Client: How does a nanobody grip a surface where greasy methionines lie among charged and polar groups? It has to cover the former without stranding the latter. My target is a copper-binding protein from Limnobacter, possibly just one domain of it.

Target sequence: MKLTTLTKPLLVASFLGLSAIAHAADPNAEVVQGEVKNVLADQGKVTLKHGLIKSMKMPPMTMNYKVKDPAMLKGLQKGDHVEFQLDSDMVIEDIHKK

Starting nanobody: QVQLQESGGGLVQAGGSLRLSCAASGQGYRINMMGWFRQAPGKEREFVALINLSDGRTYYADSVQGRFTISRDNAETTVYLQMNSLKPEDTAVYYCAAIATPIGTGLGFDFYWGQGTQVTVSS

Predicted structure:
Amino acid sequence: MKLTTLTKPLLVASFLGLSAIAHAADPNAEVVQGEVKNVLADQGKVTLKHGLIKSMKMPPMTMNYKVKDPAMLKGLQKGDHVEFQLDSDMVIEDIHKK
Amino acid sequence: QVQLQESGGGLVQAGGSLRLSCAASGQGYRINMMGWFRQAPGKEREFVALINLSDGRTYYADSVQGRFTISRDNAETTVYLQMNSLKPEDTAVYYCAAIATPIGTGLGFDFYWGQGTQVTVSS
């Protein structure tokens, strides 16, 4: 007697193309250069070694950043050189391999 | 986990002063930097000030340079934001922030946020 209908309305959330639209909504976000030191997929985070972040006068350091969409971590691996943008909460809203 | 407790917010007239405090705790973490961000109604959170706890270097947003001073106590777990010559545009929720790493893991630094304290500057 198994009525566990795994109706996953979460598949509606898989239309996260809308999330990608939201991630591209800040045209003035500073683009920062970095190197991937680790990918923490279970936590939705990536470890980036980066230089000065001018908009915040943040010094060079290695930081763990949350990403807005865990799918952004797909294809990233240690040693990758990336460009990324942070939102005002210090969450990655866009990240690309170079 | 790093925990941050802000205090010192309130209502003040333009031209006045306030001092915010933030106490940090976090077993098993090394805190590298602490500081302040703020969020005014209808705006995004913005950087205000940071202090590097190892060398004492300070960093300020242009909008507060010369009016605000970030400092720490000698015990190094509390930072302060002295806010002088306050203006109505300084009205915001002020968030303490810490940049910290778990000791011995090599995982790098994370941002940690307090819950915020309201500062209201009346004209």

Consultant: All the structures and binding effects here come from computer prediction, not from experiments. Numbering runs sequentially along each chain, without an antibody scheme. In the starting model, the binder's CDR3 loop lies along the target strand from Met61 to Asn64, while its framework reaches target Met56, Lys57 and Asp89.

Client: Binder Met33 to Pro with Phe109 to Leu: keep or toss, binding-wise?

Consultant: Toss; predicted binding worsens sharply. Originally, Met33 in CDR1 grazes target Pro59, while Phe109 in CDR3 rests on target Met63 and pairs its backbone with Thr62 and Asn64. The variant has no reliable docked position. Proline might distort CDR1, but either change could be responsible.

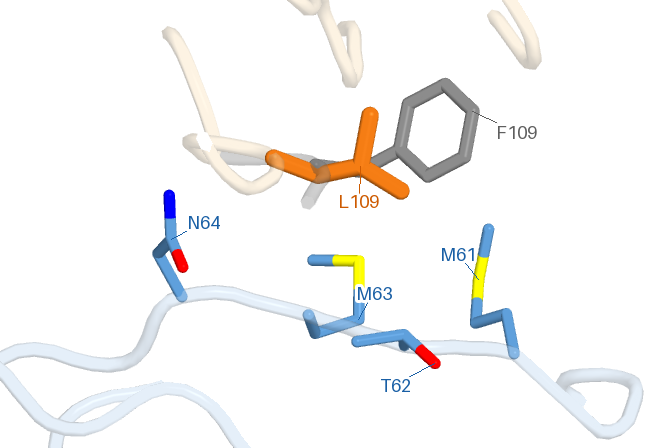
Phe109 to Leu, overlaid on the earlier pose near target Met61 to Asn64, with the old side chain gray, the new one orange and target residues blue. Each close-up shows one of several predicted models, with close polar atoms joined by dashes; the text follows the consensus of the predictions, so the two can differ.

Client: Say what Met33 to Phe alone does to the interaction with the target.

Consultant: It loosens the predicted interaction. The ring lies against target Pro59 and Met61, where methionine only brushes Pro59, and binder Phe47 gains contact with target Lys57. The added packing does not explain the loss.

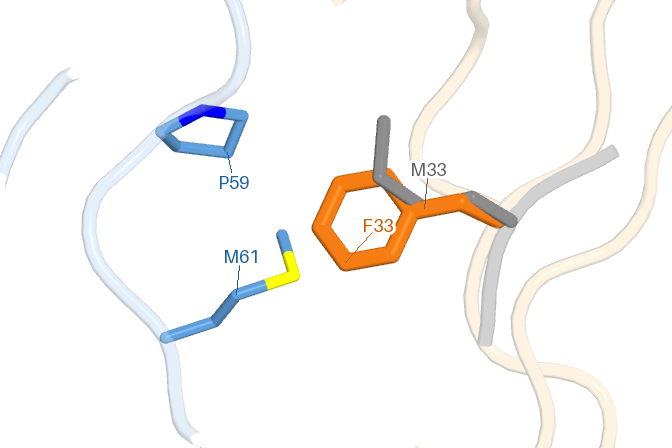
Met33 to Phe, with target Pro59 and Met61.

Client: Does the binder bind the target better with Phe109 to Ser?

Consultant: Yes, better, by prediction, making this the best design so far. Serine keeps the backbone hydrogen bonds to target Thr62 and Asn64 and still touches Met63. Backbone pairing needs no ring, and I infer that phenylalanine is an awkward fit here.

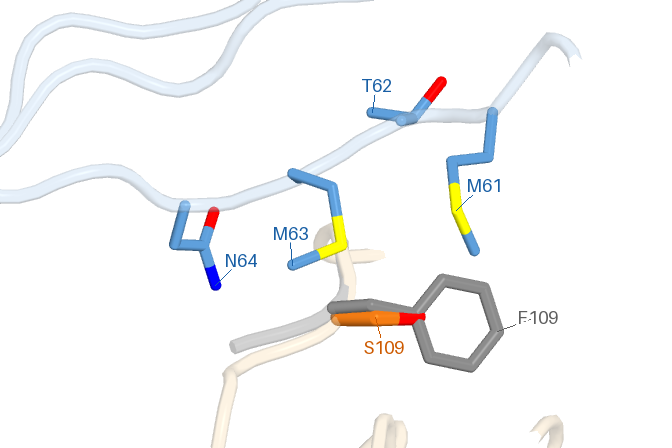
Phe109 to Ser, with target Met61, Thr62, Met63 and Asn64.

Client: With Ser109 in place, is Met33 to Phe one to keep or toss?

Consultant: Toss; modelled binding worsens. Methionine now packs against target Pro59, and phenylalanine again extends that to Met61, with binder Phe47 meeting target Lys57. Covering more surface is evidently not enough.

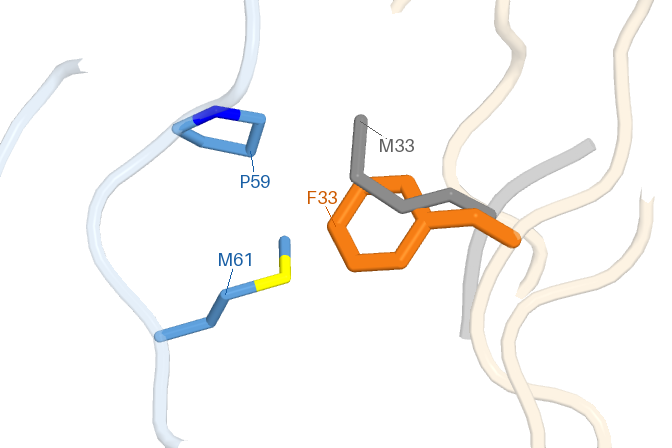
Met33 to Phe, beside target Pro59 and Met61.

Client: What do Tyr59 to Ser and Gly108 to Thr do to the interaction?

Consultant: They loosen it in the model. Ser59 in CDR2 still touches target Lys57. In CDR3, Gly108's backbone hydrogen bond to target Asn64 gives way to a threonine that bonds to Asn64 and presses on Thr47. Binder Arg45 gains contact with target Ser88, but binder Ser109 loses its backbone bond to target Thr62, suggesting disturbed strand pairing.

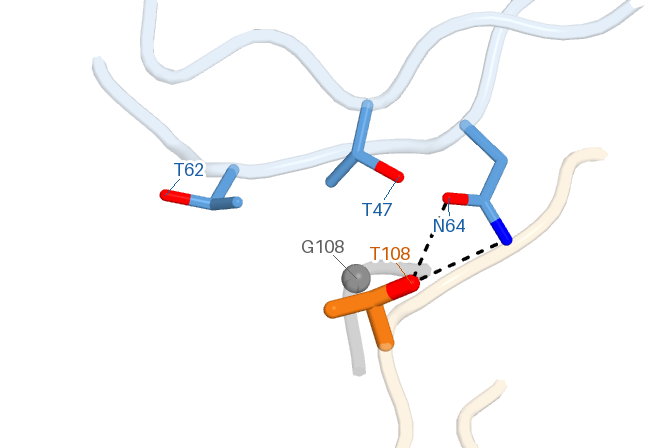
Gly108 to Thr, with target Thr47, Thr62 and Asn64.

Client: Is binding better with Met33 to Phe and Ser109 to Met together?

Consultant: Yes, it is predicted to be better, and both carry forward. Met109 keeps the backbone pairing and reaches target Met61 as well as Met63, while Phe33 covers target Pro59 and Met61. This comes despite lost contacts from binder Phe37 to target Met56, and from binder Tyr59 and Tyr60 to target Lys57. Since Phe33 alone does worse, Met109 makes the difference, perhaps because its flexible chain nestles among the target's methionines.

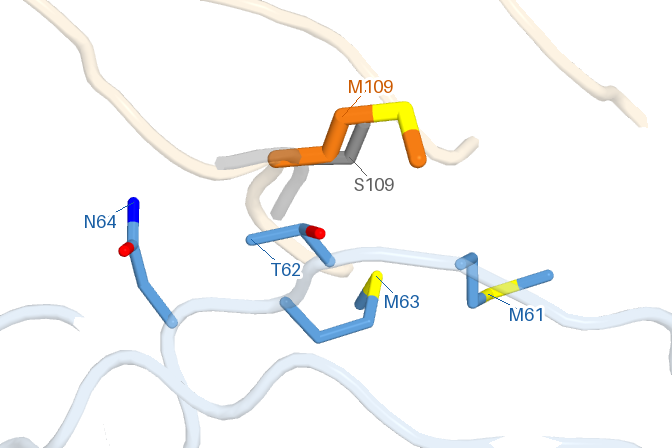
Ser109 to Met, with target Met61, Thr62, Met63 and Asn64.

Client: Gly108 to Ser with Phe111 to Arg: keep or toss?

Consultant: Toss; computed binding is far worse. Ser108 loses glycine's bond to target Asn64, and binder Asp110 loses its own. Arg111 in CDR3 inherits phenylalanine's contacts with target Met63 and Met90 and bonds to the backbone of Asp89. A charge among methionines may be costly, as may the weaker hold on Asn64.

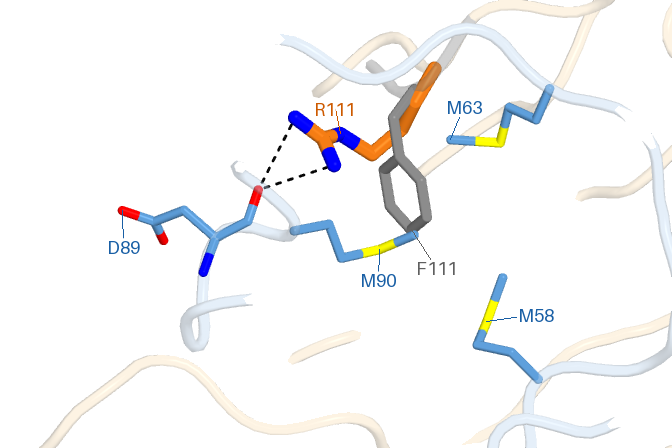
Phe111 to Arg, with target Met58, Met63, Asp89 and Met90.

Client: Say what Tyr59 to Glu and Leu107 to Lys do to the interaction.

Consultant: They loosen it greatly, the prediction says. Beforehand, Tyr59 rests on target Pro59, and Leu107 in CDR3 skims target Asn38, Thr47 and Thr62. Afterward the model cannot settle on a complex. Both changes bring charge to uncharged contacts, but their effects cannot be separated.

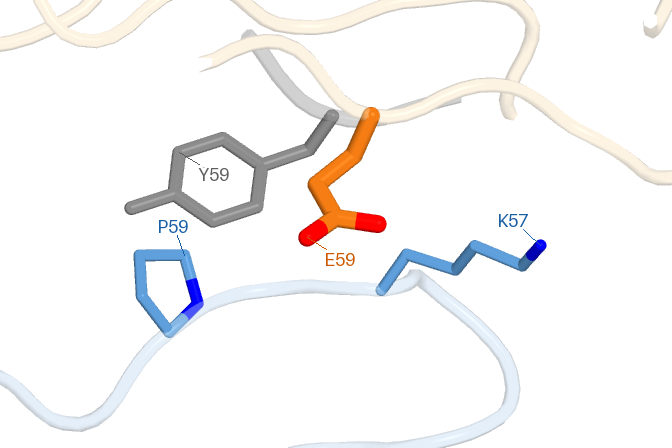
Tyr59 to Glu, with target Lys57 and Pro59.

Client: Does it bind better with Tyr59 to Val and Phe111 to Val?

Consultant: Yes, predicted binding improves, so both join the best design so far. Position 59 shifts from target Pro59 to Lys57, which binder Phe47 and the Tyr60 backbone also engage. Val111 only grazes target Met63 and Met90, where phenylalanine packs, and binder Met109 slips off Met63. Smaller nonpolar side chains may let the binder seat more comfortably, though neither earns the credit alone.

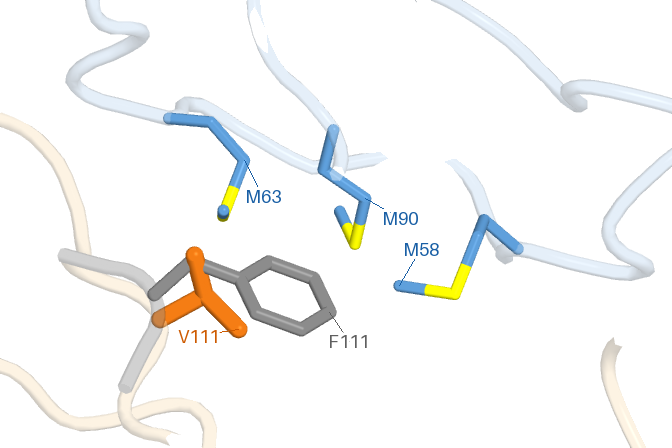
Phe111 to Val, with target Met58, Met63 and Met90.

Client: Keep or toss Leu50 to Phe with Asp110 to Gly?

Consultant: Toss; expected binding falls steeply. Leu50 in CDR2 sits on target Pro59, while Asp110 in CDR3 forms a salt bridge with target Lys45 and a hydrogen bond with Asn64. The variant yields no dependable pose. Glycine cannot supply those side-chain bonds, and the ring may also crowd the interface.

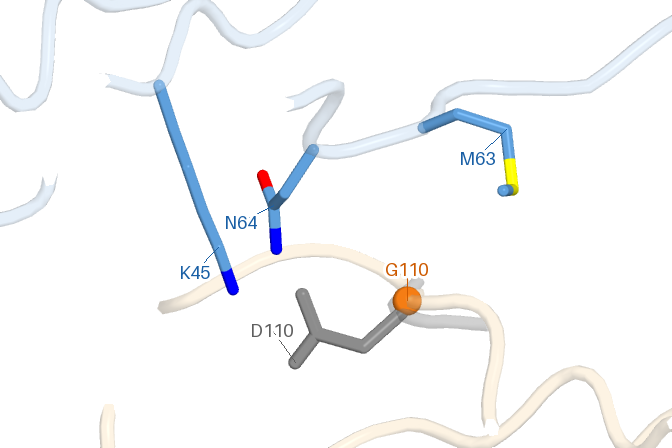
Asp110 to Gly, overlaid on the earlier pose, with target Lys45, Met63 and Asn64.

Client: What happens to the interaction with Leu50 to Phe and Gly108 to Tyr?

Consultant: It loosens greatly in the model. Phe50 contacts target Met58 instead of Pro59, and Tyr108 leans on target Thr47, giving up the backbone bond to Asn64. Binder Met109 and Val111 gain methionine contacts, but these apparently cannot offset the added bulk or the lost bond.

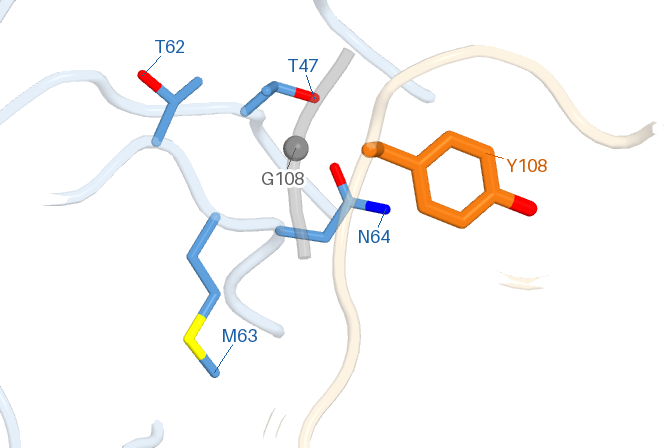
Gly108 to Tyr, with target Thr47, Thr62, Met63 and Asn64.

Client: Is the target bound better with Phe33 to Tyr and Asp110 to Glu?

Consultant: No, worse, as computed. Tyr33 keeps the packing on target Pro59 and Met61. Glu110 preserves the bonds to target Lys45 and Asn64, and binder Val111 gains contact with target Met90. The contacts leave the loss unexplained; the extra hydroxyl or the longer acid may fit less well.

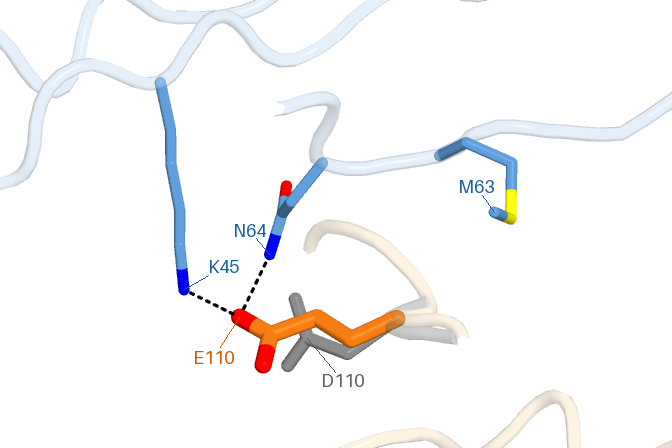
Asp110 to Glu, with target Lys45, Met63 and Asn64.

Client: Leu107 to Tyr plus Gly108 to Ser: keep or toss?

Consultant: Toss; predicted binding is much worse. Leu107 here packs against target Lys37, whereas tyrosine merely brushes Thr62. Ser108 again lacks the backbone bond to target Asn64, and binder Ile99 leaves target Met63 as Val111 meets it. This stretch of CDR3 seems to lose its close fit.

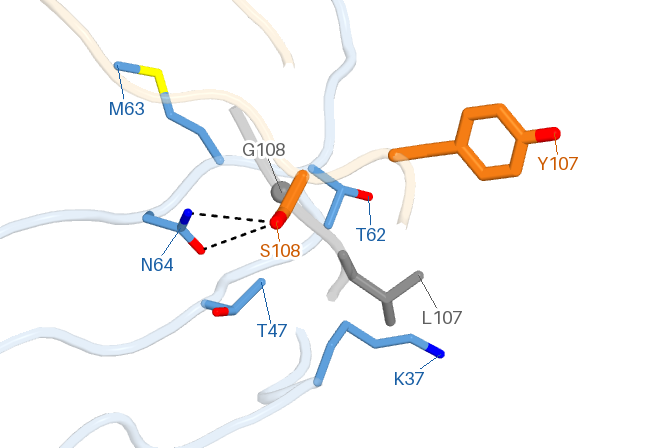
Gly108 to Ser and Leu107 to Tyr, with target Lys37, Thr47, Thr62, Met63 and Asn64.

Client: Say what Ile99 to Leu and Ile103 to Pro do to the interaction.

Consultant: They tighten the modelled interaction, and both carry forward. Leu99 in CDR3 keeps target Met61 and Met63 but drops Met58. Binder Met109 regains target Met63, while binder Tyr60 loses its bond to target Lys57. Position 103 has no lasting target contact either way. Proline may stiffen the loop, or leucine may suit the methionines better.

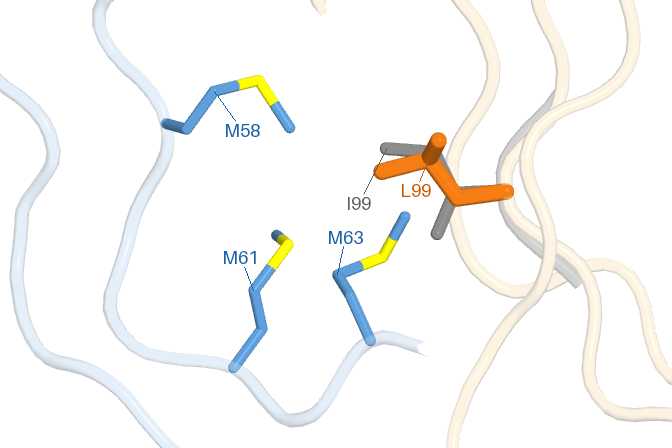
Ile99 to Leu, with target Met58, Met61 and Met63.

Client: Does it bind better with Pro102 to Lys and Val111 to Thr?

Consultant: No, far worse, by prediction. Pro102 in CDR3 brushes target Asn64, while lysine finds no steady partner. Thr111, like valine, grazes target Met63 and Met90, but binder Trp113 loses target Asp89 and Met90. Removing proline may relax the loop, and a hydroxyl may suit that greasy patch poorly.

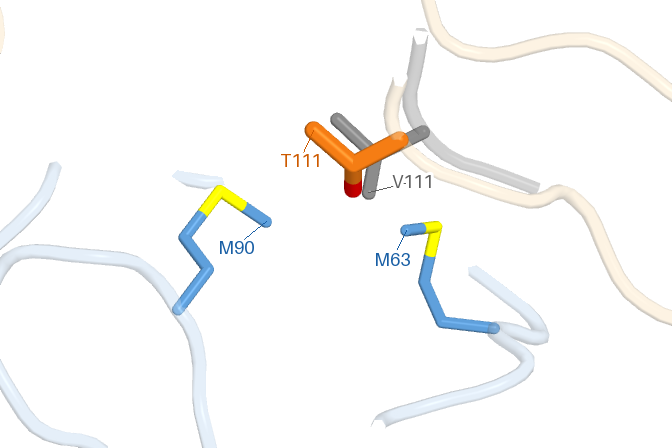
Val111 to Thr, with target Met63 and Met90.

Client: Leu50 to Ala with Asp110 to Met: keep or toss?

Consultant: Toss; computed binding worsens greatly, and no credible complex emerges. Alanine is probably too short to replace leucine against target Met58 and Pro59, and methionine lacks aspartate's charge for pairing with target Lys45. Either loss could matter.

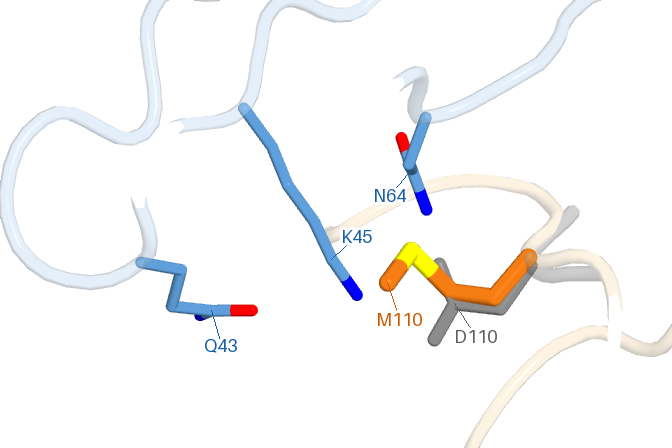
Asp110 to Met, overlaid on the earlier pose, with target Gln43, Lys45 and Asn64.

Client: What do Phe33 to Val and Gly108 to Asp do to the interaction?

Consultant: They loosen it severely in the prediction, leaving the binder's placement uncertain. Valine removes the ring covering target Pro59 and Met61. Aspartate adds bulk and charge where glycine's backbone bonds to target Asn64, plausibly obstructing a close approach.

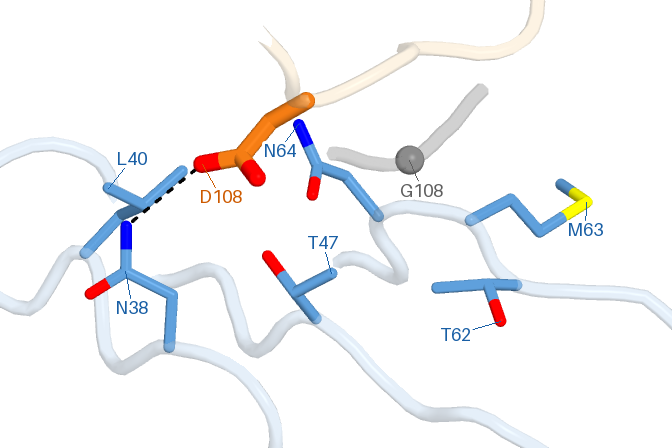
Gly108 to Asp, with target Asn38, Leu40, Thr47, Thr62, Met63 and Asn64.

Client: Is binding better with Gly108 to Pro and Met109 to Leu?

Consultant: No, it is predicted to be much worse. Pro108 touches target Thr47 and Thr62 through Asn64, but lacks a backbone NH and loses the bond to Asn64. Leu109 retains the strand pairing and target Met63 but misses Met61, and binder Leu50 leaves target Met58. The new packing seems a poor trade.

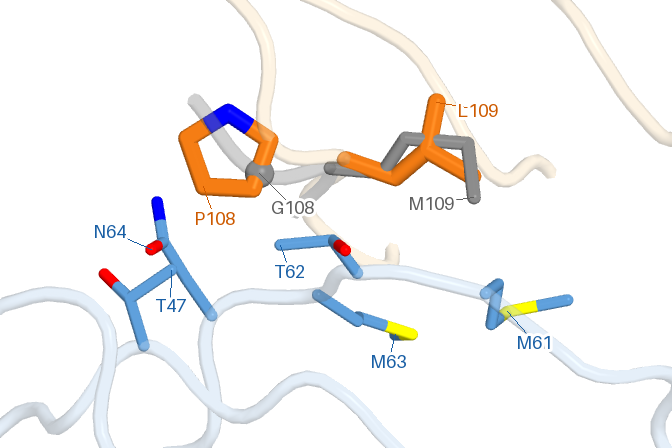
Met109 to Leu and Gly108 to Pro, with target Thr47 and Met61 to Asn64.

Client: Met109 to Phe with Val111 to Phe: keep or toss?

Consultant: Toss; modelled binding worsens. Phe109 matches methionine's contacts, Phe111 packs more fully on target Met63 and Met90, and binder Leu107 gains a backbone bond to target Asn64. Yet binder Phe33 loses target Pro59, Leu50 loses Met58, and Trp113 loses Met90. The rings may prop neighboring residues away from the target.

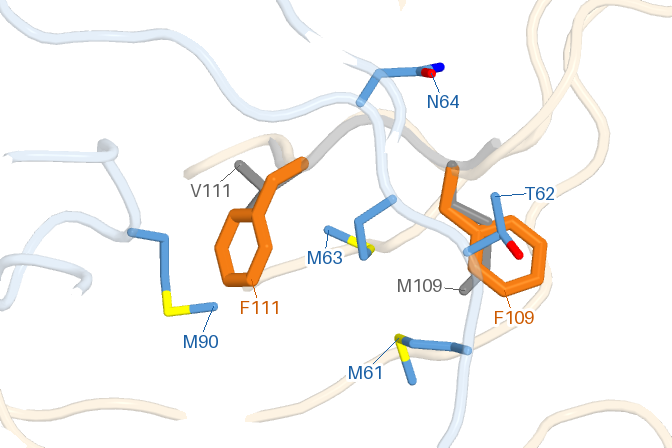
Met109 to Phe and Val111 to Phe, with target Met61 to Asn64 and Met90.

Client: Which design comes out best overall?

Consultant: The one with Met33 to Phe, Tyr59 to Val, Ile99 to Leu, Ile103 to Pro, Phe109 to Met and Phe111 to Val. It is predicted to bind far better than the start, with a confidently modelled interface.

Final sequence: QVQLQESGGGLVQAGGSLRLSCAASGQGYRINFMGWFRQAPGKEREFVALINLSDGRTVYADSVQGRFTISRDNAETTVYLQMNSLKPEDTAVYYCAALATPPGTGLGMDVYWGQGTQVTVSS

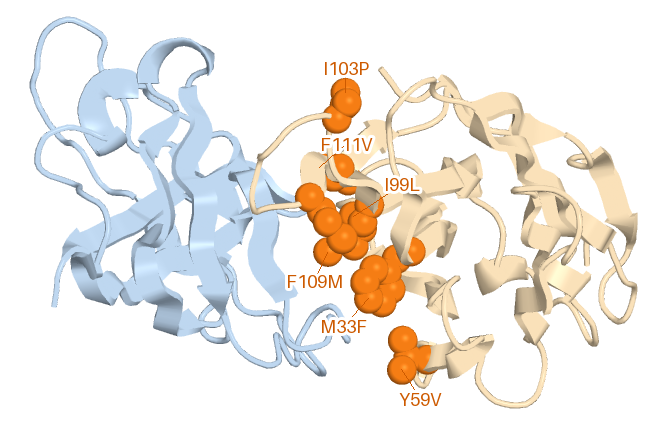
The whole final complex, with the target pale blue, the binder pale orange and side chains that differ from the start as orange spheres.

Client: So what does this target want from a binder?

Consultant: The predictions favor a CDR3 that hugs the target strand: binder Gly108 bonding to target Asn64, the backbone at 109 pairing with Thr62 and Asn64, and Asp110 holding Lys45 and Asn64. Every variant replacing Gly108 or Asp110 does worse, although each carries a second change.

Around that, they favor well-fitted nonpolar side chains. Binder Leu99 and Met109 cover target Met61 and Met63, Leu50 covers Met58 and Pro59, and Phe33 covers Pro59 and Met61, though that ring appears in an improvement only alongside Met109. Compact valines suit binder positions 59 and 111, and proline is accepted at 103.

At the edges, binder Asp62 pairs with target Lys57 and Arg45 with target Asp89, while binder Glu44 bonds to target Ser88, Phe47 rests on Met56 and Lys57, and Trp113 on Asp89 and Met90.

The predictions argue against a side chain at 108, losing the acid at 110, resizing Leu50, rings at both 109 and 111, and polar groups at 111. Above all, they favor fit over added contact that displaces the backbone bonds or neighboring packing.